Q: The target is a DUF4288 domain-containing protein from a Nitrosopumilaceae archaeon.

Target sequence: MKYAVGLLIELRHSTPSKDENLWEYRVVLVEAICEEEAREKAEILGKDYETTYEALKGDFVTWKFIQVDSVSEIEDEGLKDGSELFSRFMSDSTVKSLLTPFDD

Starting nanobody: QVQLQESGGGLVQAGGSLRLSCAASERTSKIRSMGWFRQAPGREREFLAQISLNTGSTYYAESVKDRTTISRDNAKNTVYLEMNNLNADDTGIYFCAASPGPAGYYAEYYQYWGQGTQVTVSS

In silico complex, binder last:
């Protein structure tokens, strides 16, 4: 069975910033026999995505895996226009930021 | 360890175009996007464009989006920057960069950087 898994990843700086923290919501495909196995595989993938490096200005940046946020089974047969792979609600403030993400 | 190498810089006439290439020494699952920045003397690095290596989706700086194209060739581990209608303000060092995610204009979220290639626009 195929699953769409949502991973929550925080971008951390070694130096504090006045700006809001940046996050990545990453959706990946996992093949598993059940939801429990899909979640376990997603945890392994999330940990594997972690990295820390020295950024251009000399502070350190970490891509920190926080949690598996969602596990959704994808119907294998008849994938077509309109087949749902993933969905979630967003708050009004989140949507407003999305519509003007880098407006300055 | 990923190494990025820019090429295609040099002298260009005003009104002309630039076409830059950036080759990555290897493909790794931890590099998910690549982007282009530039730096004029005495200024900070300026974001130009980013492309997702997995989906091909692109993101451009507002100031250059009308005349700039970023593209990829995953088989060659290479991304390209094309910019048209150049002027003197486009003179600078052009840098390729690679990120573990969709870093956009946030230079601090690019892990690997090339040495840069000089582009000089003559009037």
């Amino acid at each position: 069975m195929k699953y769409a898994v949502g991973l929550l990843i925080e971008l951390r700086h070694s130096t504090p910033s006045k700006d809001e923290n940046l996050w990545e919501y990453r959706v990946v495909l996992v093949e598993a026999i059940c939801e429990e196995e899909a979640r376990e595989k997603a945890e392994i993938l999330g940990k594997d995505y972690e990295t820390t490096y020295e950024a251009l200005k000399g502070d350190f940046v970490t891509w920190k895996f926080i949690q598996v946020d969602s596990v959704s089974e994808i119907e294998d047969e008849g994938l077509k226009d309109g087949s749902e792979l993933f969905s979630r609600f967003m708050s009004d403030s989140t949507v407003k930021s999305l519509l003007t993400p880098f407006d300055d | 360890q990923v190494q990025l190498q820019e090429s295609g810089g040099g002298l260009v006439q005003a009104g002309g175009s630039l076409r830059l290439s950036c080759a990555a020494s290897e493909r790794t699952s931890k590099i998910r996007s690549m982007g282009w920045f530039r730096q004029a003397p005495g200024r900070e690095r300026e974001f130009l464009a980013q492309i997702s290596l997995n989906t091909g989706s692109t993101y451009y700086a507002e100031s250059v989006k009308d005349r700039t194209t970023i593209s990829r060739d995953n088989a060659k581990n290479t991304v390209y920057l094309e910019m048209n209608n150049l002027n003197a303000d486009d003179t600078g060092i052009y840098f390729c960069a690679a990120s573990p995610g969709p870093a956009g204009y946030y230079a601090e979220y690019y892990q690997y950087w090339g040495q840069g290639t000089q582009v000089t626009v003559s009037s």

Every structure and effect here is a prediction, and none comes from measurement. What does S33A, in the binder's CDR1, do?

A: It scores level with the starting design, which remains the reference, the best design so far. Neither serine nor alanine keeps a contact with the target, though binder E108 and Y109 lose hydrogen bonds to target Y53 and H13, respectively.

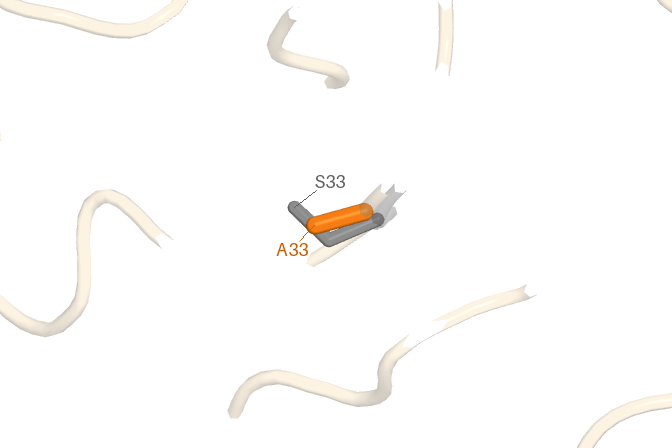
S33A, with the old side chain gray and the new one orange; target residues, blue in close-ups, are too distant to appear. Only one of the repeated predictions is pictured each time, with dashes for its possible hydrogen bonds; the text goes by what most predictions agree on, which may be fewer bonds.

Q: What about P100I with Y109W, both in CDR3?

A: Predicted affinity falls sharply. In the reference, binder P100 rests against target T51 and W63 and makes a backbone hydrogen bond to R26. Binder Y109 nestles among target L11, H13, L22 and V61, hydrogen-bonding to H13. The variant cannot be placed reliably, so its contacts are unknown.

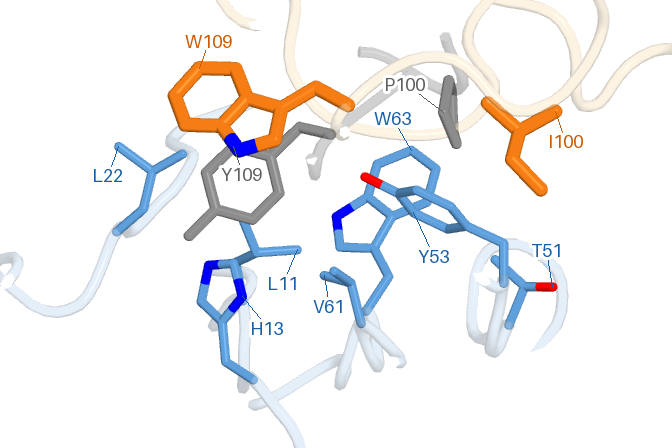
P100I and Y109W, with target L11, H13, T51 and W63.

Q: And R32K in CDR1 with Y109L?

A: This is a far poorer predicted binder, with no dependable pose. Lysine keeps the positive charge that sat beside target R26, while leucine lacks tyrosine's ring and hydroxyl. Either change could be responsible.

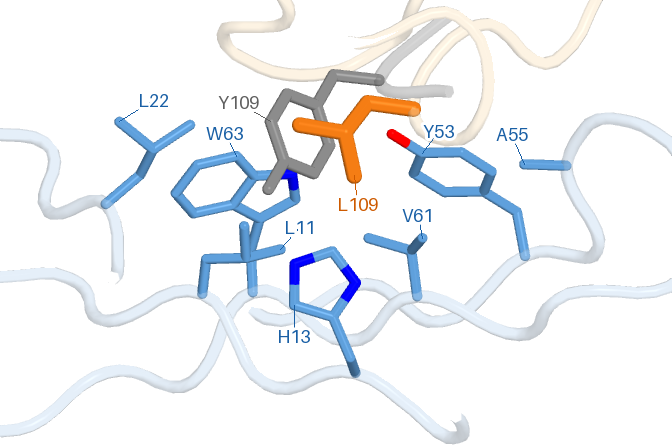
Y109L, with target L11, H13, L22 and V61.

Q: How does G101W, in CDR3, fare alone?

A: It scores far below the reference. The glycine only grazes target E24, R26 and W63, and with tryptophan the binding mode becomes uncertain. The loop may need glycine's small size or backbone freedom.

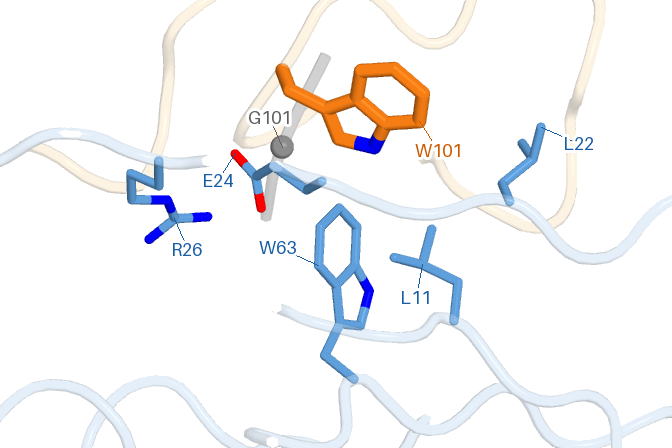
G101W, with target E24, R26 and W63.

Q: What about G101L with Y109V?

A: The pair is expected to hurt, and yields no trustworthy pose. Leucine adds bulk at the glycine, and valine is probably too short to replace tyrosine's packing.

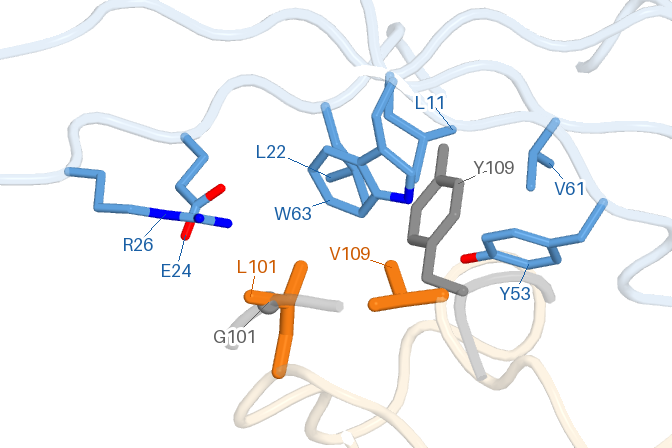
G101L and Y109V, with target L11, L22, E24 and W63.

Q: And Y59H in CDR2 with Y109M?

A: Predicted affinity falls. Position 59 has no lasting contact either way. Methionine keeps the packing against target L11 and L22 and the backbone hydrogen bond to Y53, but loses H13 and V61, which makes it the likelier cause.

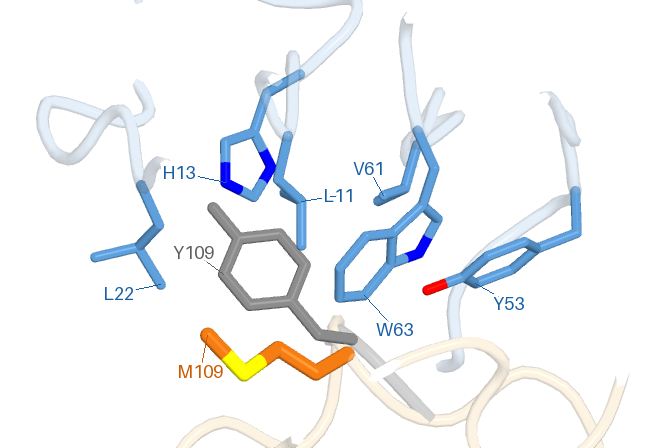
Y109M, with target L11, H13, L22 and V61.

Q: What do S99Y and Y106N do in CDR3?

A: Predicted affinity is about unchanged, and neither is kept. Binder Y99 packs against target W63, which serine only brushed, while N106 gives up the contact with target L22. Binder P100 shifts from target T51 to Y53, and binder E108 loses its backbone hydrogen bond to Y53. Gains and losses may cancel.

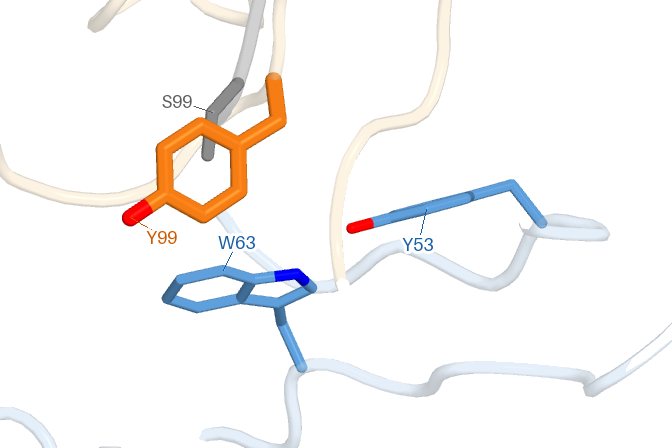
S99Y, with target Y53 and W63.

Q: How about R32M with G101R?

A: The variant scores far below the reference and has no reliable placement. Methionine removes a positive charge near target R26, but arginine brings another, along with bulk, to the glycine site. Their effects cannot be separated.

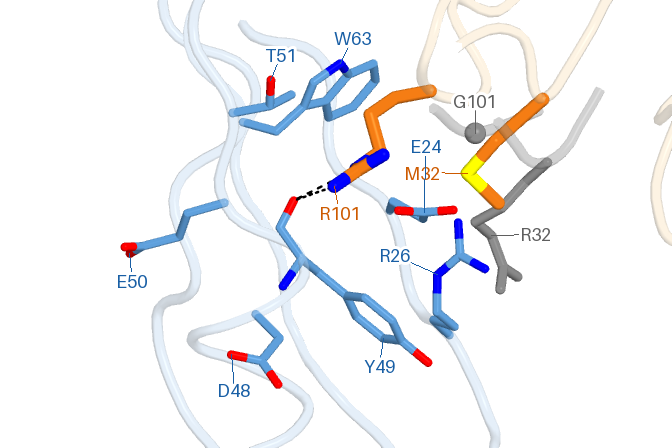
R32M and G101R, with target E24, R26, Y49 and W63.

Q: And S52N in CDR2 with P102Q in CDR3?

A: Predicted affinity rises, and this becomes the reference. Position 52 holds no stable contact before or after. Where proline packed against target E24, binder Q102 makes a backbone hydrogen bond to it, and binder Y109 also reaches target W63. Glutamine has the backbone NH that proline lacks, a plausible explanation, although neither change appears alone.

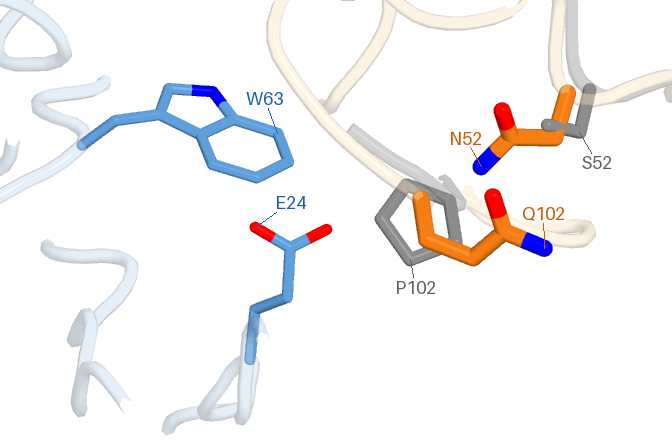
S52N and P102Q, with target E24 and W63.

Q: What follows from K30I in CDR1 with G101S?

A: Together they are expected to hurt badly. Binder position 30 trades a hydrogen bond to the backbone of target D48 for packing against T51. The new serine presses against target W63, and binder Q102 loses its bond to target E24. Either lost hydrogen bond could matter.

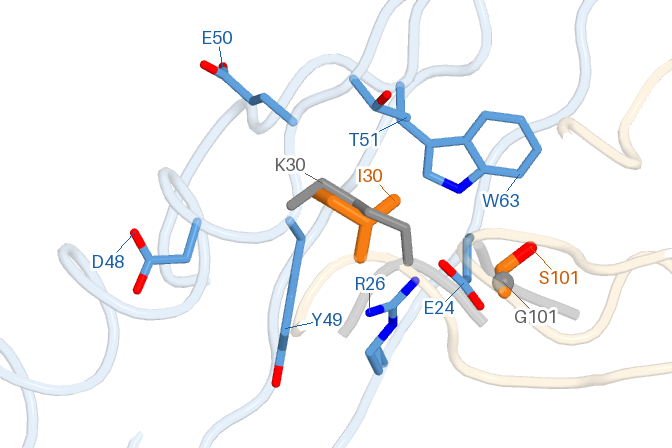
K30I and G101S, with target E24, D48, T51 and W63.

Q: What about R32W with Y109W?

A: This is a better predicted binder, and both changes carry forward. Binder R32 sat against target R26, positive charge beside positive charge. Tryptophan presumably relieves that repulsion, and it spreads across target R26, V28 and Y49. Binder S29 now meets target Y49, and binder Q111 packs against and hydrogen-bonds to target T51. Binder W109, however, keeps target L11, L22 and Y53 while losing H13, V61 and W63, and binder Y106 leaves target L22.

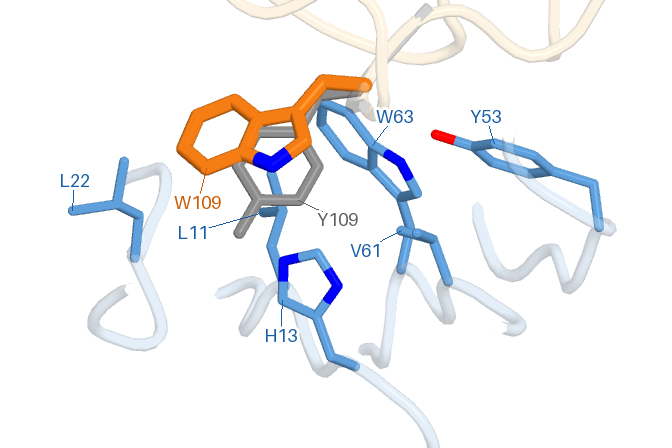
Y109W, with target L11, H13, L22 and Y53.

Q: And W32R with S33A?

A: Predicted affinity falls steeply. Arginine again faces target R26 and loses V28 and Y49, while binder S29 and Q111 lose their new packing. Position 33 still makes no stable contact, and S33A was neutral earlier, so losing the tryptophan is the probable cause.

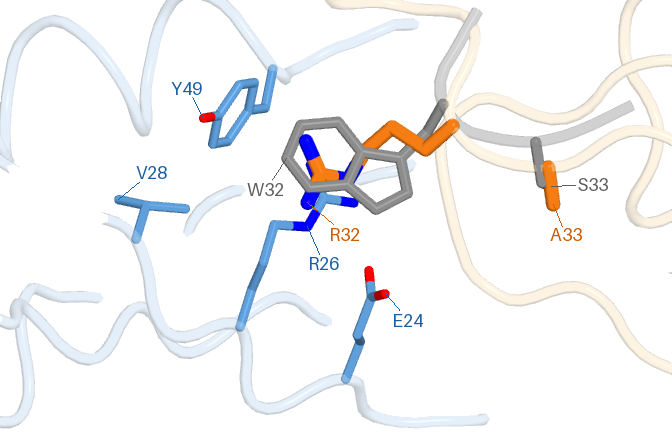
W32R and S33A, with target R26, V28 and Y49.

Q: How does W32R do with W109R?

A: It scores far below the reference. Binder R32 reaches target Y49 this time, but loses V28 and restores the like-charge pairing with R26. Binder R109 lies against target L11, L22 and W63, a nonpolar setting that probably suits a charge poorly.

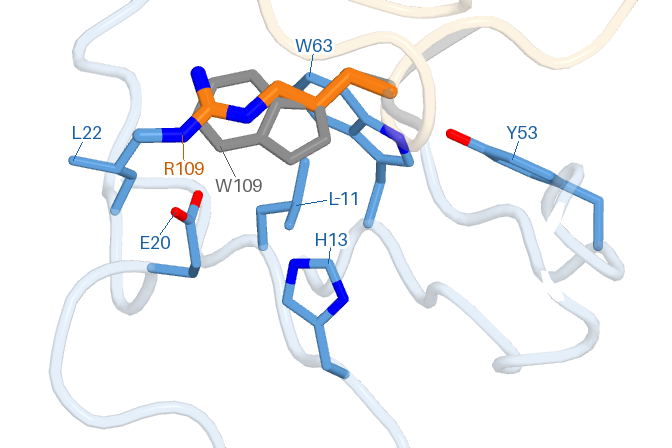
W109R, with target L11, L22 and W63.

Q: What does W109Y do alone?

A: It scores above the reference and replaces it. Tyrosine regains target H13, V61 and W63, including the hydrogen bond to H13, though the backbone bond to Y53 goes. Binder Y106 returns to target L22. Tyrosine seems to fit this pocket better than the larger tryptophan, and the earlier paired gain can now be credited to R32W.

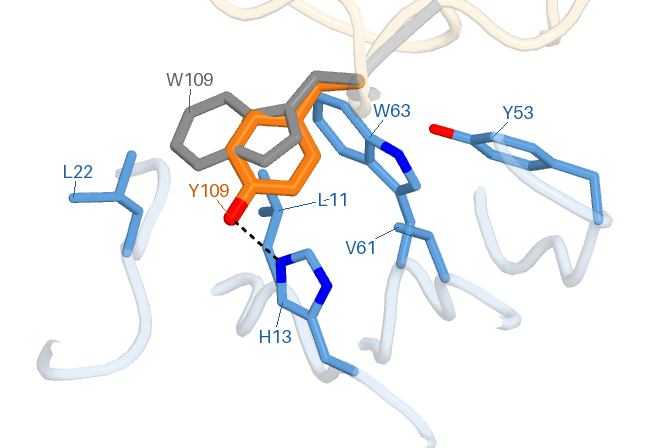
W109Y, with target L11, H13, L22, V61 and W63.

Q: And G101A?

A: That change is expected to hurt. Alanine packs against target W63 and binder Y109 recovers its backbone bond to target Y53, but Y109 loses target H13 and binder Y106 loses target L22. Even a methyl group seems enough to shift the loop.

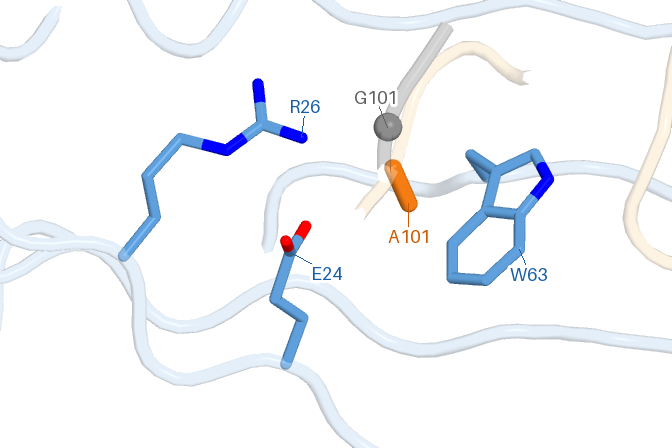
G101A, with target E24, R26 and W63.

Q: What about Y109W with Q111D, also in CDR3?

A: The result is a much poorer predicted binder, whose pose is uncertain. Tryptophan already scores below tyrosine at 109. Aspartate, shorter than glutamine and charged, may also fail to keep binder Q111's hydrogen bond to target T51 and its packing against T51 and Y53.

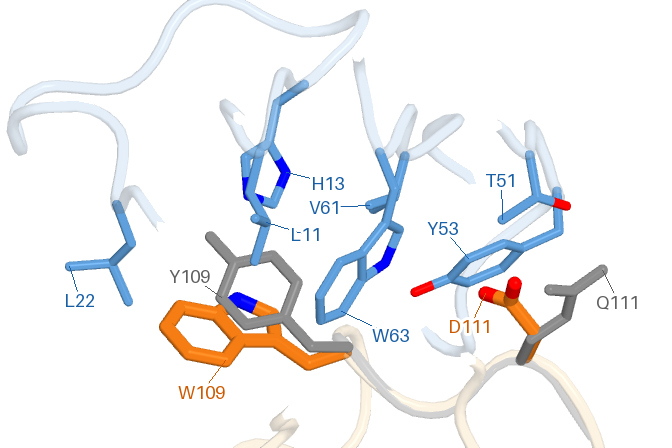
Y109W and Q111D laid onto the reference's pose, with target H13, T51 and Y53.

Q: How does A107G, in CDR3, fare?

A: It scores about the same, so the reference stays. Alanine only skims target L56, and glycine gives up that marginal contact at no evident cost.

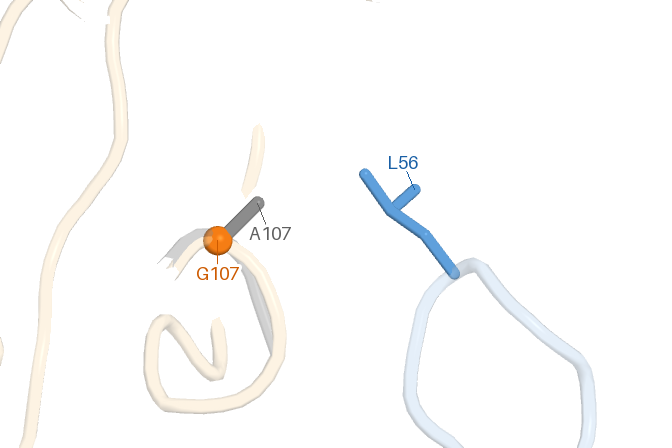
A107G, with target L56.

Q: And S99R with P100L?

A: Predicted affinity falls a long way, and no convincing pose emerges. Arginine puts a long, charged side chain near target W63, while leucine replaces the rigid ring that lay against target T51 and W63. Either could unsettle the loop.

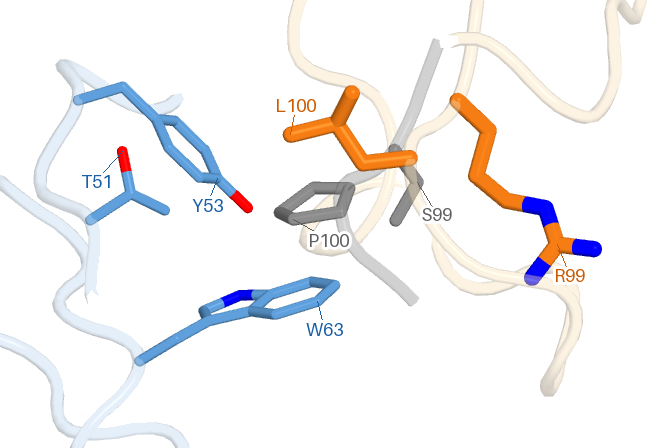
S99R and P100L, with target T51, Y53 and W63.

Q: What about P100F with Y106H?

A: This variant scores far below the reference. Binder H106 still touches target L22, and binder F100 keeps target T51 and the backbone bond to R26, but loses W63. In CDR1, S29 and K30 lose their hydrogen bonds to target D48, and S29 leaves target Y49. The larger ring may displace the binder, though neither change is isolated.

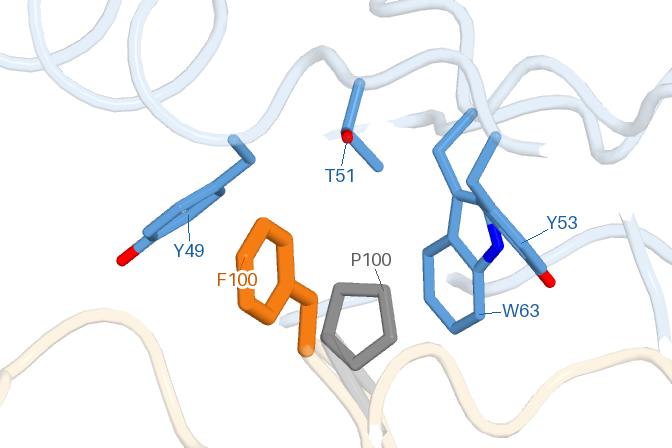
P100F, with target Y49, T51, Y53 and W63.

Q: Which design is best overall?

A: The one carrying R32W, S52N and P102Q, a far better predicted binder than the start, with a confidently modelled interface.

Final sequence: QVQLQESGGGLVQAGGSLRLSCAASERTSKIWSMGWFRQAPGREREFLAQINLNTGSTYYAESVKDRTTISRDNAKNTVYLEMNNLNADDTGIYFCAASPGQAGYYAEYYQYWGQGTQVTVSS

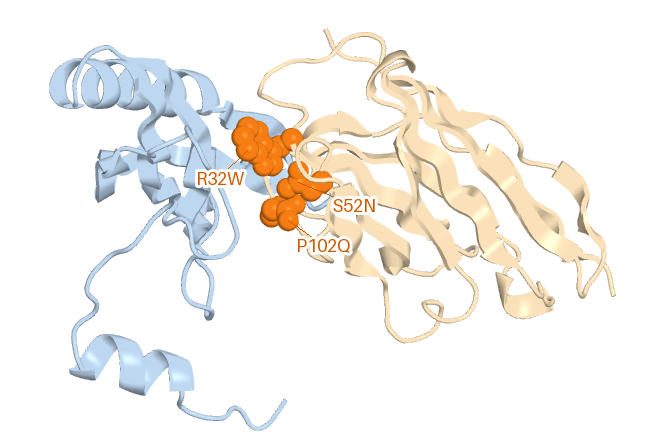
The whole final complex, with the target pale blue, the binder pale orange and side chains that differ from the start as orange spheres.

Q: What does this target want from a binder?

A: The predictions favor two aromatic anchors: tryptophan at binder 32, across target R26, V28 and Y49, and tyrosine at binder 109, among target L11, L22, V61 and W63 with a hydrogen bond to H13. In CDR3 they favor glycine at 101 and, on the evidence of paired changes only, proline at 100 and glutamine at 102, which make backbone hydrogen bonds to target R26 and E24. Polar binder residues add support, S29 and K30 at target D48 and Q111 at target T51, while framework R45 and W113 rest against target L56.

The predictions disfavor positive charge at binder 32, swapping out the tyrosine at 109, and even a small side chain at 101. Small changes at 33 and 107 are expected to matter little.